Mutating a minibinder against a Caldalkalibacillus flavin reductase domain protein

The target was the FMN-binding flavin reductase domain protein from Caldalkalibacillus.

Target sequence: MFYQTKELSGKECYQLLNSLVTPRPIAWVSSLSADGVVNLAPHSYFTVVCTYPPMIGFSAGGPKDTPRNIQATKEFVVNVVTEELTERMNLTAVEFPPEVSELEEVGLTAEPSRFVRVPRVKESPMHMECRLVDIHEYGPRPAYFIIGEVLAFHIDPQVTRNGKVDPALLKAVGRMGGAYYTRTTDYFELPRVSYEEYQQHHKHKRS

Starting minibinder: DELAEYVVEAFRLIAERMGEDAAEVVARARSLTPDELAYFARQIRELADNEPGRRFLLRLLRTFTRGR

In silico complex, binder last:
Amino acid sequence: MFYQTKELSGKECYQLLNSLVTPRPIAWVSSLSADGVVNLAPHSYFTVVCTYPPMIGFSAGGPKDTPRNIQATKEFVVNVVTEELTERMNLTAVEFPPEVSELEEVGLTAEPSRFVRVPRVKESPMHMECRLVDIHEYGPRPAYFIIGEVLAFHIDPQVTRNGKVDPALLKAVGRMGGAYYTRTTDYFELPRVSYEEYQQHHKHKRS
Amino acid sequence: DELAEYVVEAFRLIAERMGEDAAEVVARARSLTPDELAYFARQIRELADNEPGRRFLLRLLRTFTRGR
């Protein structure tokens, strides 16, 4: 099938984007309002931007609490979503009034951060404390693309093996098209081959 | 200890100044864990000097102590 963007509705573009950009990591972002209300919402348009200094980026749609709070405070926390947390995370996507904390409403526990004022979700095994680097508007609704520098990483030892995060212990979830999620516990290893290693294989095969 | 006494007394004064129930606020502050005490001590130092900052601190205290 072939589709030209100018012949598509916004809904068709949304459906195609979410089908082709798959699987997606989820940024479950906590932020603080000026009144001290802890906002918590999931964002599945999320990626690493660069590794040093460590930076991540995510998209947030419309005039909502998350981009407003981050613009004002310059701080946020990314909480990792696990299989166990998925139902409560999904509930935090509901549009609550700005005076209502999603964290409180869905029965999650605030845990203090070390560098930012924004609390972490205690039930999440991994967190990134972030400072705002940049925020840009795109499109007519708008979408905000938010880039943060990671000031600190929190990793629960219970999701590690030999001092490293173990995907089978973590059980992070990813987002897919429609209302689908994927588990990340069915995975495989494929080591990279250097060009020199590749050439050695070709050299041996030619002999 | 000294950090807990500092944070509890600071919240008592904040509650009185904001016209809040000081006994209720002190009870919440006494329930704070050591990590929470360290966190709030930092926030109090930066935010307690004006009414918006004091309001922010009281709201945040309620979040951390919900269900205690």

Every structure and outcome described here came from computational prediction, and none was measured in the laboratory.

Round 1. Gln43Arg and Arg66Leu, made together in the starting binder, were predicted to be severely damaging. Gln43 had hydrogen-bonded to the target's Arg117, and Arg66 had rested against the target's Glu104. The mutant could not be placed reliably on the target, so its contacts were unknown. An arginine facing Arg117 may have brought charge repulsion, but neither mutation was tested alone. The starting binder remained the working design.

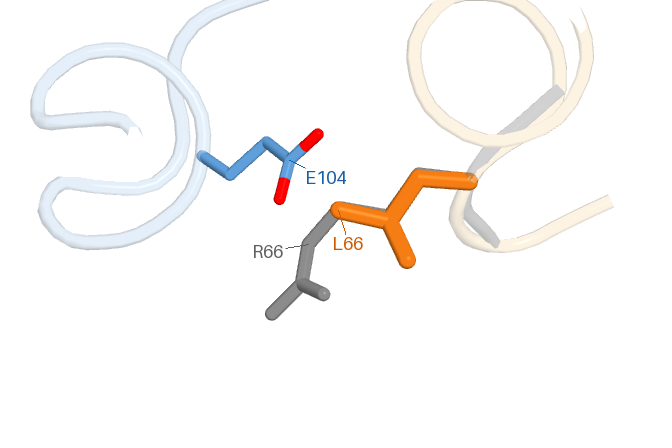
Arg66Leu near target Glu104, with the variant overlaid on the earlier design's pose and the old side chain in gray, the new one in orange and the target in blue. Each close-up shows one of several predicted models, with close polar atoms joined by dashes; some don't hold up in repeat predictions, and the text doesn't count them.

Round 2. The pair Phe56Leu and Phe64Tyr was predicted to be tolerated, with no real gain, and was not kept. In the binder's fourth helix, Phe56 had lain against target Ala34, Asp35 and Gly36, which the smaller leucine only grazed. Tyr64 retained the phenylalanine's contacts with target Ala110, Glu111, Pro112 and Pro119. Binder Leu60 gained packing against target Leu32 and Arg117, while binder Arg59 lost its salt bridge to target Glu104, so gains and losses may have balanced.

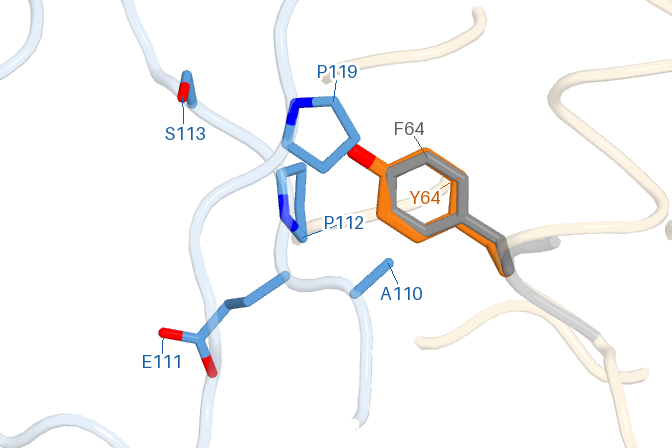
Phe64Tyr beside target Ala110, Glu111, Pro112, Ser113 and Pro119.

Round 3. With Phe64Tyr alone, predicted affinity fell sharply, and the mutation was dropped. Phe64 had sat among target Ala110, Glu111, Pro112 and Pro119, but the mutant had no dependable bound arrangement. A hydroxyl group may be hard to accommodate in this largely nonpolar patch. Since the same tyrosine had been tolerated alongside Phe56Leu, its cost apparently depended on how the rest of the helix settled.

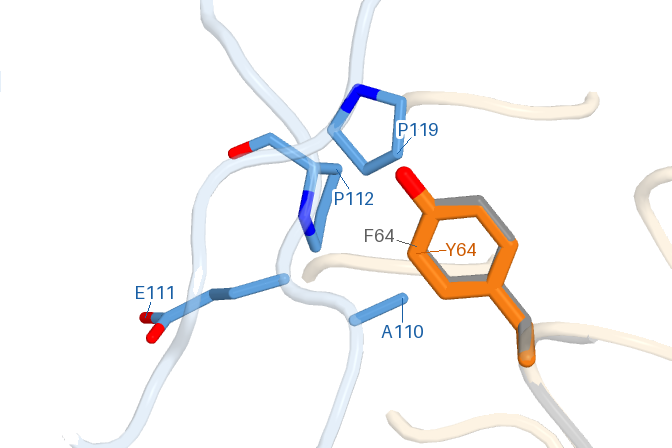
Phe64Tyr with target Ala110, Glu111, Pro112 and Pro119.

Round 4. Ile14Val with Arg59Asn was computed to be favorable, and both mutations entered the working design. Position 14, in the first helix, had no lasting contact with the target before or after. In the fourth helix, Arg59 had touched target Gly36 and Val37 and formed a salt bridge with Glu104. The shorter asparagine stayed against Gly36 and hydrogen-bonded to the backbone of target Asp35. That bond was a plausible source of the gain, although an effect of Val14 on the binder's own packing could not be excluded.

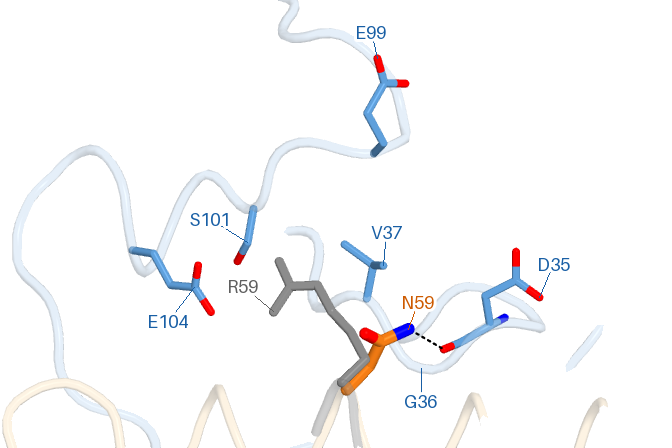
Arg59Asn among target residues including Asp35, Gly36, Val37 and Glu104.

Round 5. Arg66Lys left predicted affinity about where it was and was not adopted. Arg66, in the binder's C-terminal loop, had both leaned on target Glu104 and formed a salt bridge with it. Lysine preserved the packing without the bridge, which suggested that this ion pair contributed little.

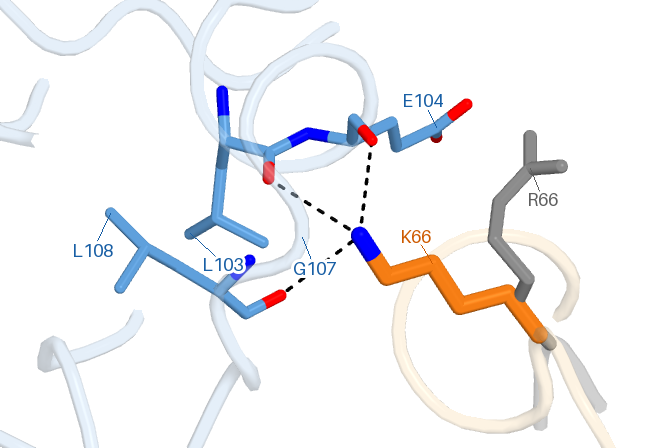
Arg66Lys near target Leu103, Glu104, Gly107 and Leu108.

Round 6. Gln43Leu was expected to enhance affinity and was carried forward. This third-helix position gave up its hydrogen bond to target Arg117 but still pressed against that residue. Arginine has a hydrocarbon stem beneath its charged tip, and leucine may have suited that surface better. Nearby, binder Arg42 traded its packing against target Arg114 for hydrogen bonds to the backbone of Phe115 and Val116, and binder Leu60 reached target Pro119, consistent with a closer overall fit.

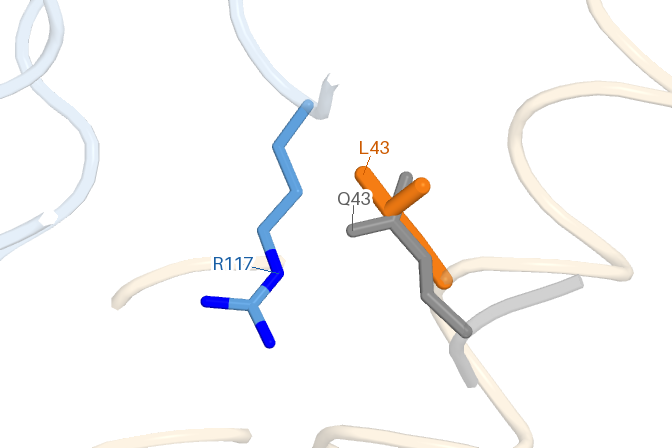
Gln43Leu next to target Arg117.

Round 7. Arg66His was computed to be neutral, so the working design kept its arginine. Histidine still touched target Glu104 but made no salt bridge, while a bridge appeared between binder Arg55 and target Asp35. As with lysine, the charge pairing at position 66 seemed dispensable.

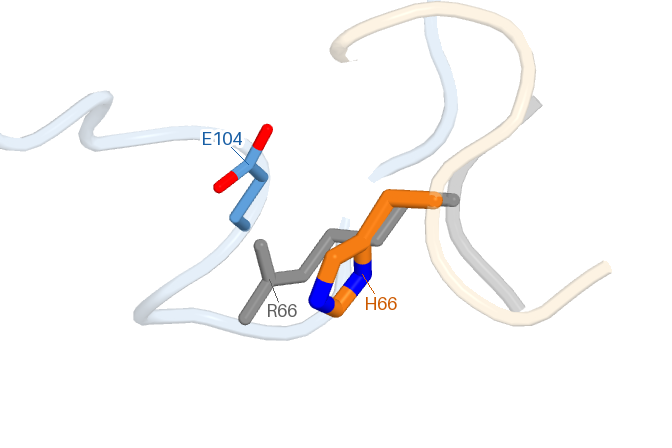
Arg66His beside target Glu104.

Round 8. Asp35Glu, in the binder's third helix, made no appreciable difference to predicted affinity and was left behind. The aspartate had only brushed target Pro112, whereas the longer glutamate lay against it and formed a salt bridge with target Arg120. It also approached the negatively charged target Glu111, and that repulsion may have cancelled the benefit.

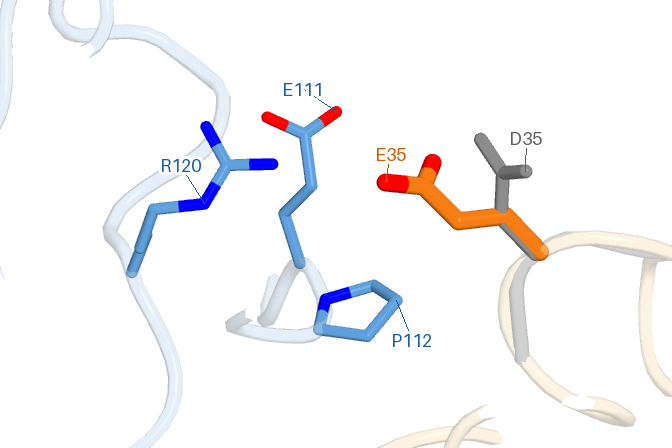
Binder Asp35Glu with target Glu111, Pro112 and Arg120.

Round 9. Tyr39Leu was predicted to destabilize the complex greatly and was rejected. From the third helix, Tyr39 had spanned target Pro112 and Arg117 and hydrogen-bonded to the Arg117 backbone. Leucine, shorter and without a hydroxyl, reached only Pro112. Binder Arg42 also lost its hydrogen bonds to the backbone of target Ser113, Phe115 and Val116, suggesting that the tyrosine helped hold its neighbor against this loop.

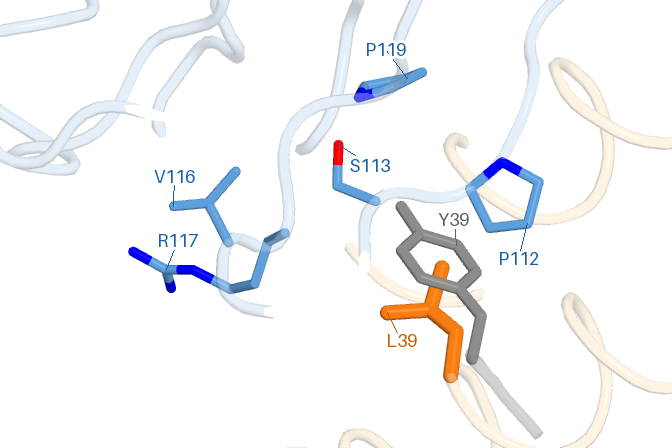
Tyr39Leu beside target Pro112, Ser113, Val116, Arg117 and Pro119.

Round 10. Combining Glu46Pro with Phe64Tyr was computed to be highly unfavorable, and neither was retained. Proline removed the salt bridge from binder Glu46 to target Arg117, while Tyr64 kept the same target neighbors as phenylalanine. Binder Arg42 lost its bonds to target Phe115 and Val116, and binder Leu60 parted from target Pro119. Proline may have distorted the third helix, but Phe64Tyr had already been damaging alone in an earlier background, so either could have been responsible.

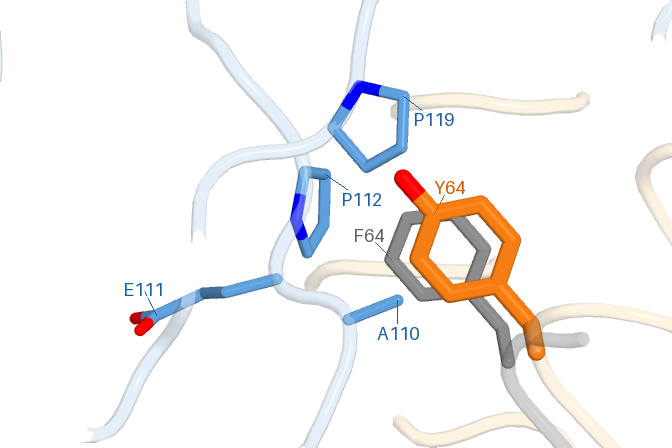
Phe64Tyr amid target Ala110, Glu111, Pro112 and Pro119.

Round 11. Predicted affinity fell steeply with Asn59Trp, and the asparagine stayed. It had hydrogen-bonded to the backbone of target Asp35 and nestled against Gly36, whereas the tryptophan variant gave no trustworthy placement. A long, flexible arginine had fitted here earlier, so the likely difficulty was the rigid bulk of the indole ring, together with the removal of asparagine's amide.

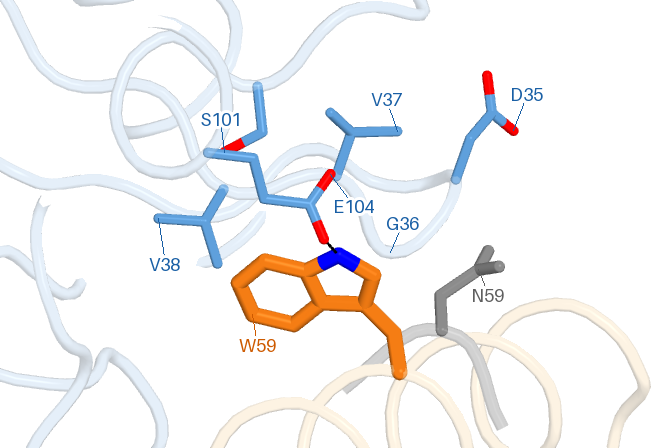
Asn59Trp near target Asp35, Gly36, Val37, Val38, Ser101 and Glu104.

Round 12. Phe64Trp was expected to reduce affinity substantially and was discarded. Tryptophan still met target Ala110, Glu111, Pro112 and Pro119, but other residues of the fourth helix lost ground. Binder Phe56 no longer touched target Arg117, and binder Leu60 came away from target Leu32 and Pro119. The larger ring may have propped the helix off the surface while keeping its own contacts.

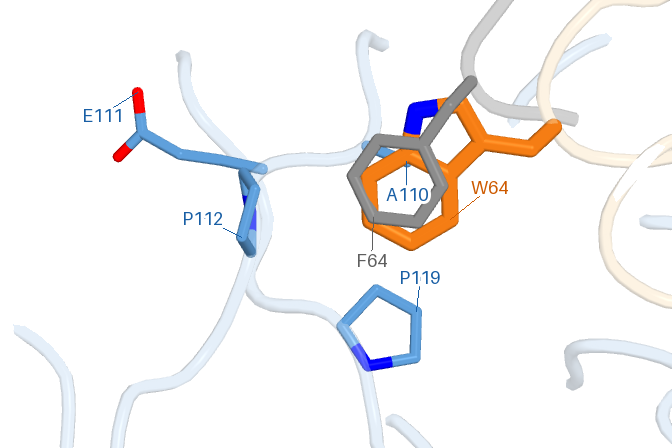
Phe64Trp with target Ala110, Glu111, Pro112 and Pro119.

Round 13. Tyr39Pro and Arg66Tyr together were predicted to be very damaging, leaving the working design unchanged. Pro39 scarcely reached target Pro112 and lost Arg117 entirely, and binder Arg42 again lost its hydrogen bonds to the target backbone. Tyr66 stayed against target Glu104 without a salt bridge. The resemblance to round 9 pointed toward position 39, where proline could also disturb the helix, although the two mutations were not separated.

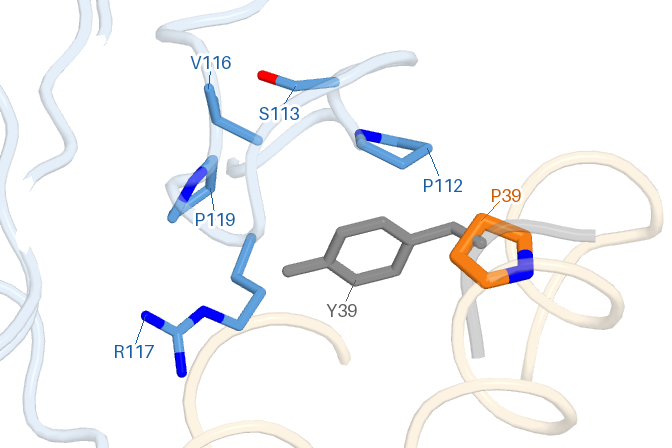
Tyr39Pro beside target Pro112, Ser113, Val116, Arg117 and Pro119.

Round 14. On its own, Phe56Leu was predicted to be tolerated but no better, and it was not taken up. In the working design, Phe56 covered target Leu32, Ala34, Asp35, Gly36 and Arg117, while leucine contacted only Asp35 and Gly36. The smaller footprint carried no evident cost, implying that this position did not need an aromatic ring.

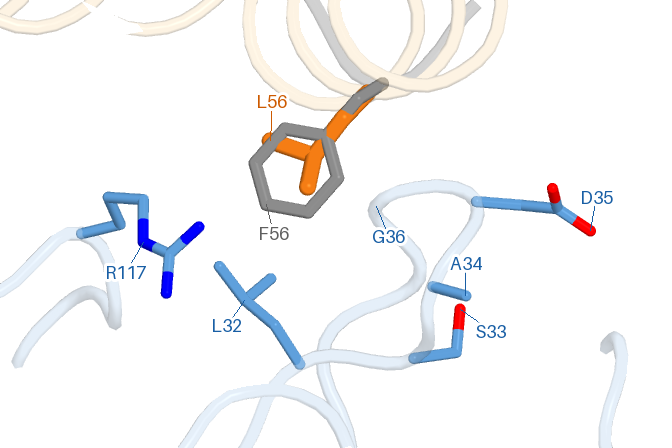
Phe56Leu with target Leu32 through Gly36 and Arg117.

Round 15. Phe64Asp with Arg66Ser was computed to be strongly unfavorable and was set aside. Phe64 had occupied the patch around target Pro112 and Pro119, and Arg66 had paired with target Glu104, but no reliable complex emerged for the mutant. Aspartate would remove the ring's packing and put a negative charge near target Glu111. That seemed the likelier cause, though the serine may have contributed.

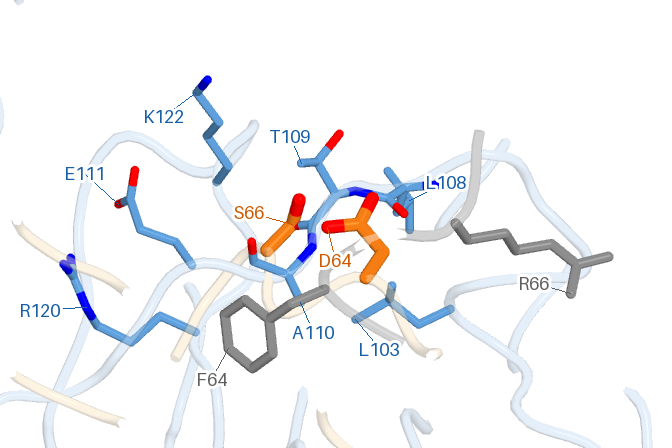
Phe64Asp and Arg66Ser overlaid on the earlier design's pose, near target residues including Leu103, Leu108, Ala110 and Glu111.

Round 16. Phe56Met was predicted to be advantageous and joined the working design. Methionine lay against target Ala34 and Gly36, giving up the ring's contacts with Leu32, Asp35 and Arg117. These contacts alone did not explain the gain. A flexible, unbranched side chain may have adapted to this target loop more comfortably than either phenylalanine or leucine.

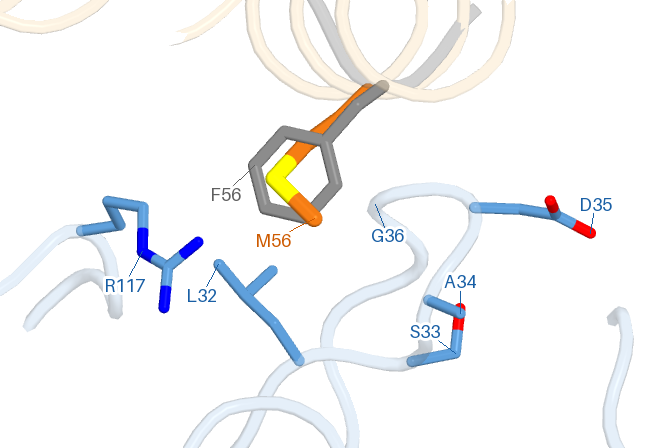
Phe56Met with target Leu32 through Gly36 and Arg117.

Round 17. Predicted affinity held steady with Asn50Asp, which was not kept. Neither side chain made sustained contact with the target from this binder loop, in keeping with the neutral result. Elsewhere, a hydrogen bond from binder Arg66 to the backbone of target Leu108 disappeared without apparent penalty.

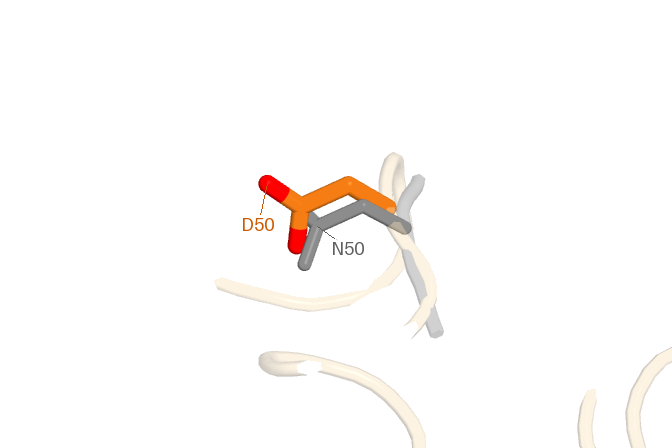
Asn50Asp, with no target residue close enough to be drawn.

Round 18. Arg42Val was expected to reduce affinity, so the arginine was retained. From the third helix, Arg42 had hydrogen-bonded to the backbone of target Ser113, Arg114, Phe115 and Val116 and rested against Phe115. Valine made no persistent contact, and the bond between binder Arg66 and target Leu108 was also lost. The decline probably reflected valine's lack of both the reach and the hydrogen-bond donors needed to engage this loop.

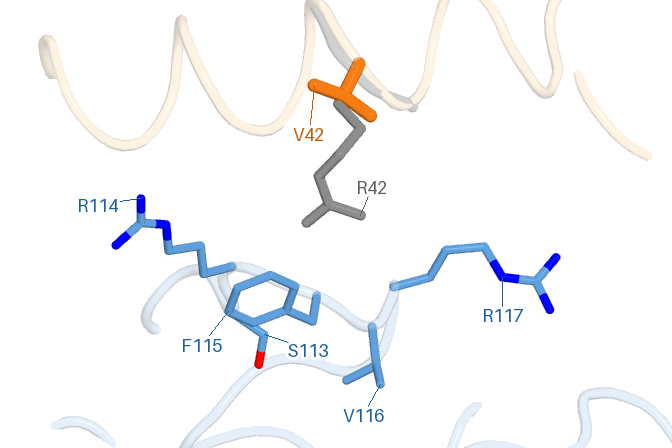
Arg42Val beside target Ser113 through Arg117.

The best design overall was the one established in round 16. It carried Ile14Val, Gln43Leu, Phe56Met and Arg59Asn, and its confidently modelled complex was predicted to be far more favorable than that of the starting binder.

Final minibinder: DELAEYVVEAFRLVAERMGEDAAEVVARARSLTPDELAYFARLIRELADNEPGRRMLLNLLRTFTRGR

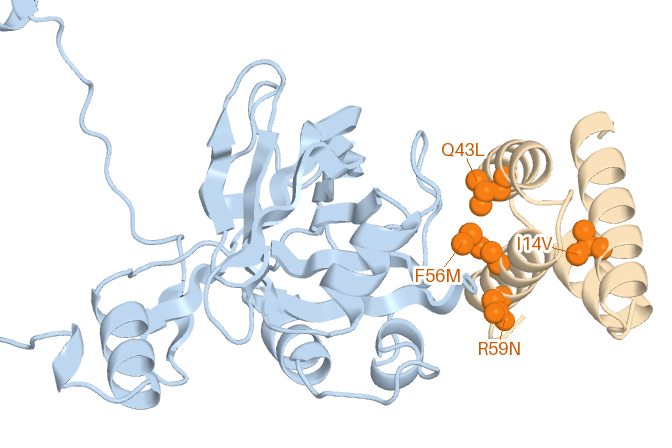
The whole final complex, with the target in pale blue, the binder in pale orange and the side chains that differ from the start as orange spheres.

The predictions favored a binder that gripped the target loop from Ala110 to Pro119 with its third and fourth helices. Binder position 39 called for tyrosine, which combined packing against target Pro112 and Arg117 with a backbone hydrogen bond. Position 42 favored arginine, long enough to donate hydrogen bonds along the loop's backbone, and position 43 did best with a nonpolar leucine against target Arg117. At position 64, phenylalanine suited the patch around target Pro112 and Pro119: tryptophan appeared too large, and tyrosine was tolerated only alongside Phe56Leu.

Against the target stretch from Ala34 to Gly36, the predictions favored a flexible methionine at binder position 56 and a compact, hydrogen-bonding asparagine at 59, though the latter's benefit was seen only together with Ile14Val. Binder positions 35, 50 and 66 accepted modest changes, and adding or removing a peripheral salt bridge mattered little. The changes to avoid were smaller aliphatic residues at 39 or 42 and tryptophan at 59 or 64. On the less direct evidence of paired mutations, the predictions also disfavored proline in the third helix, arginine at 43 and a negative charge at 64.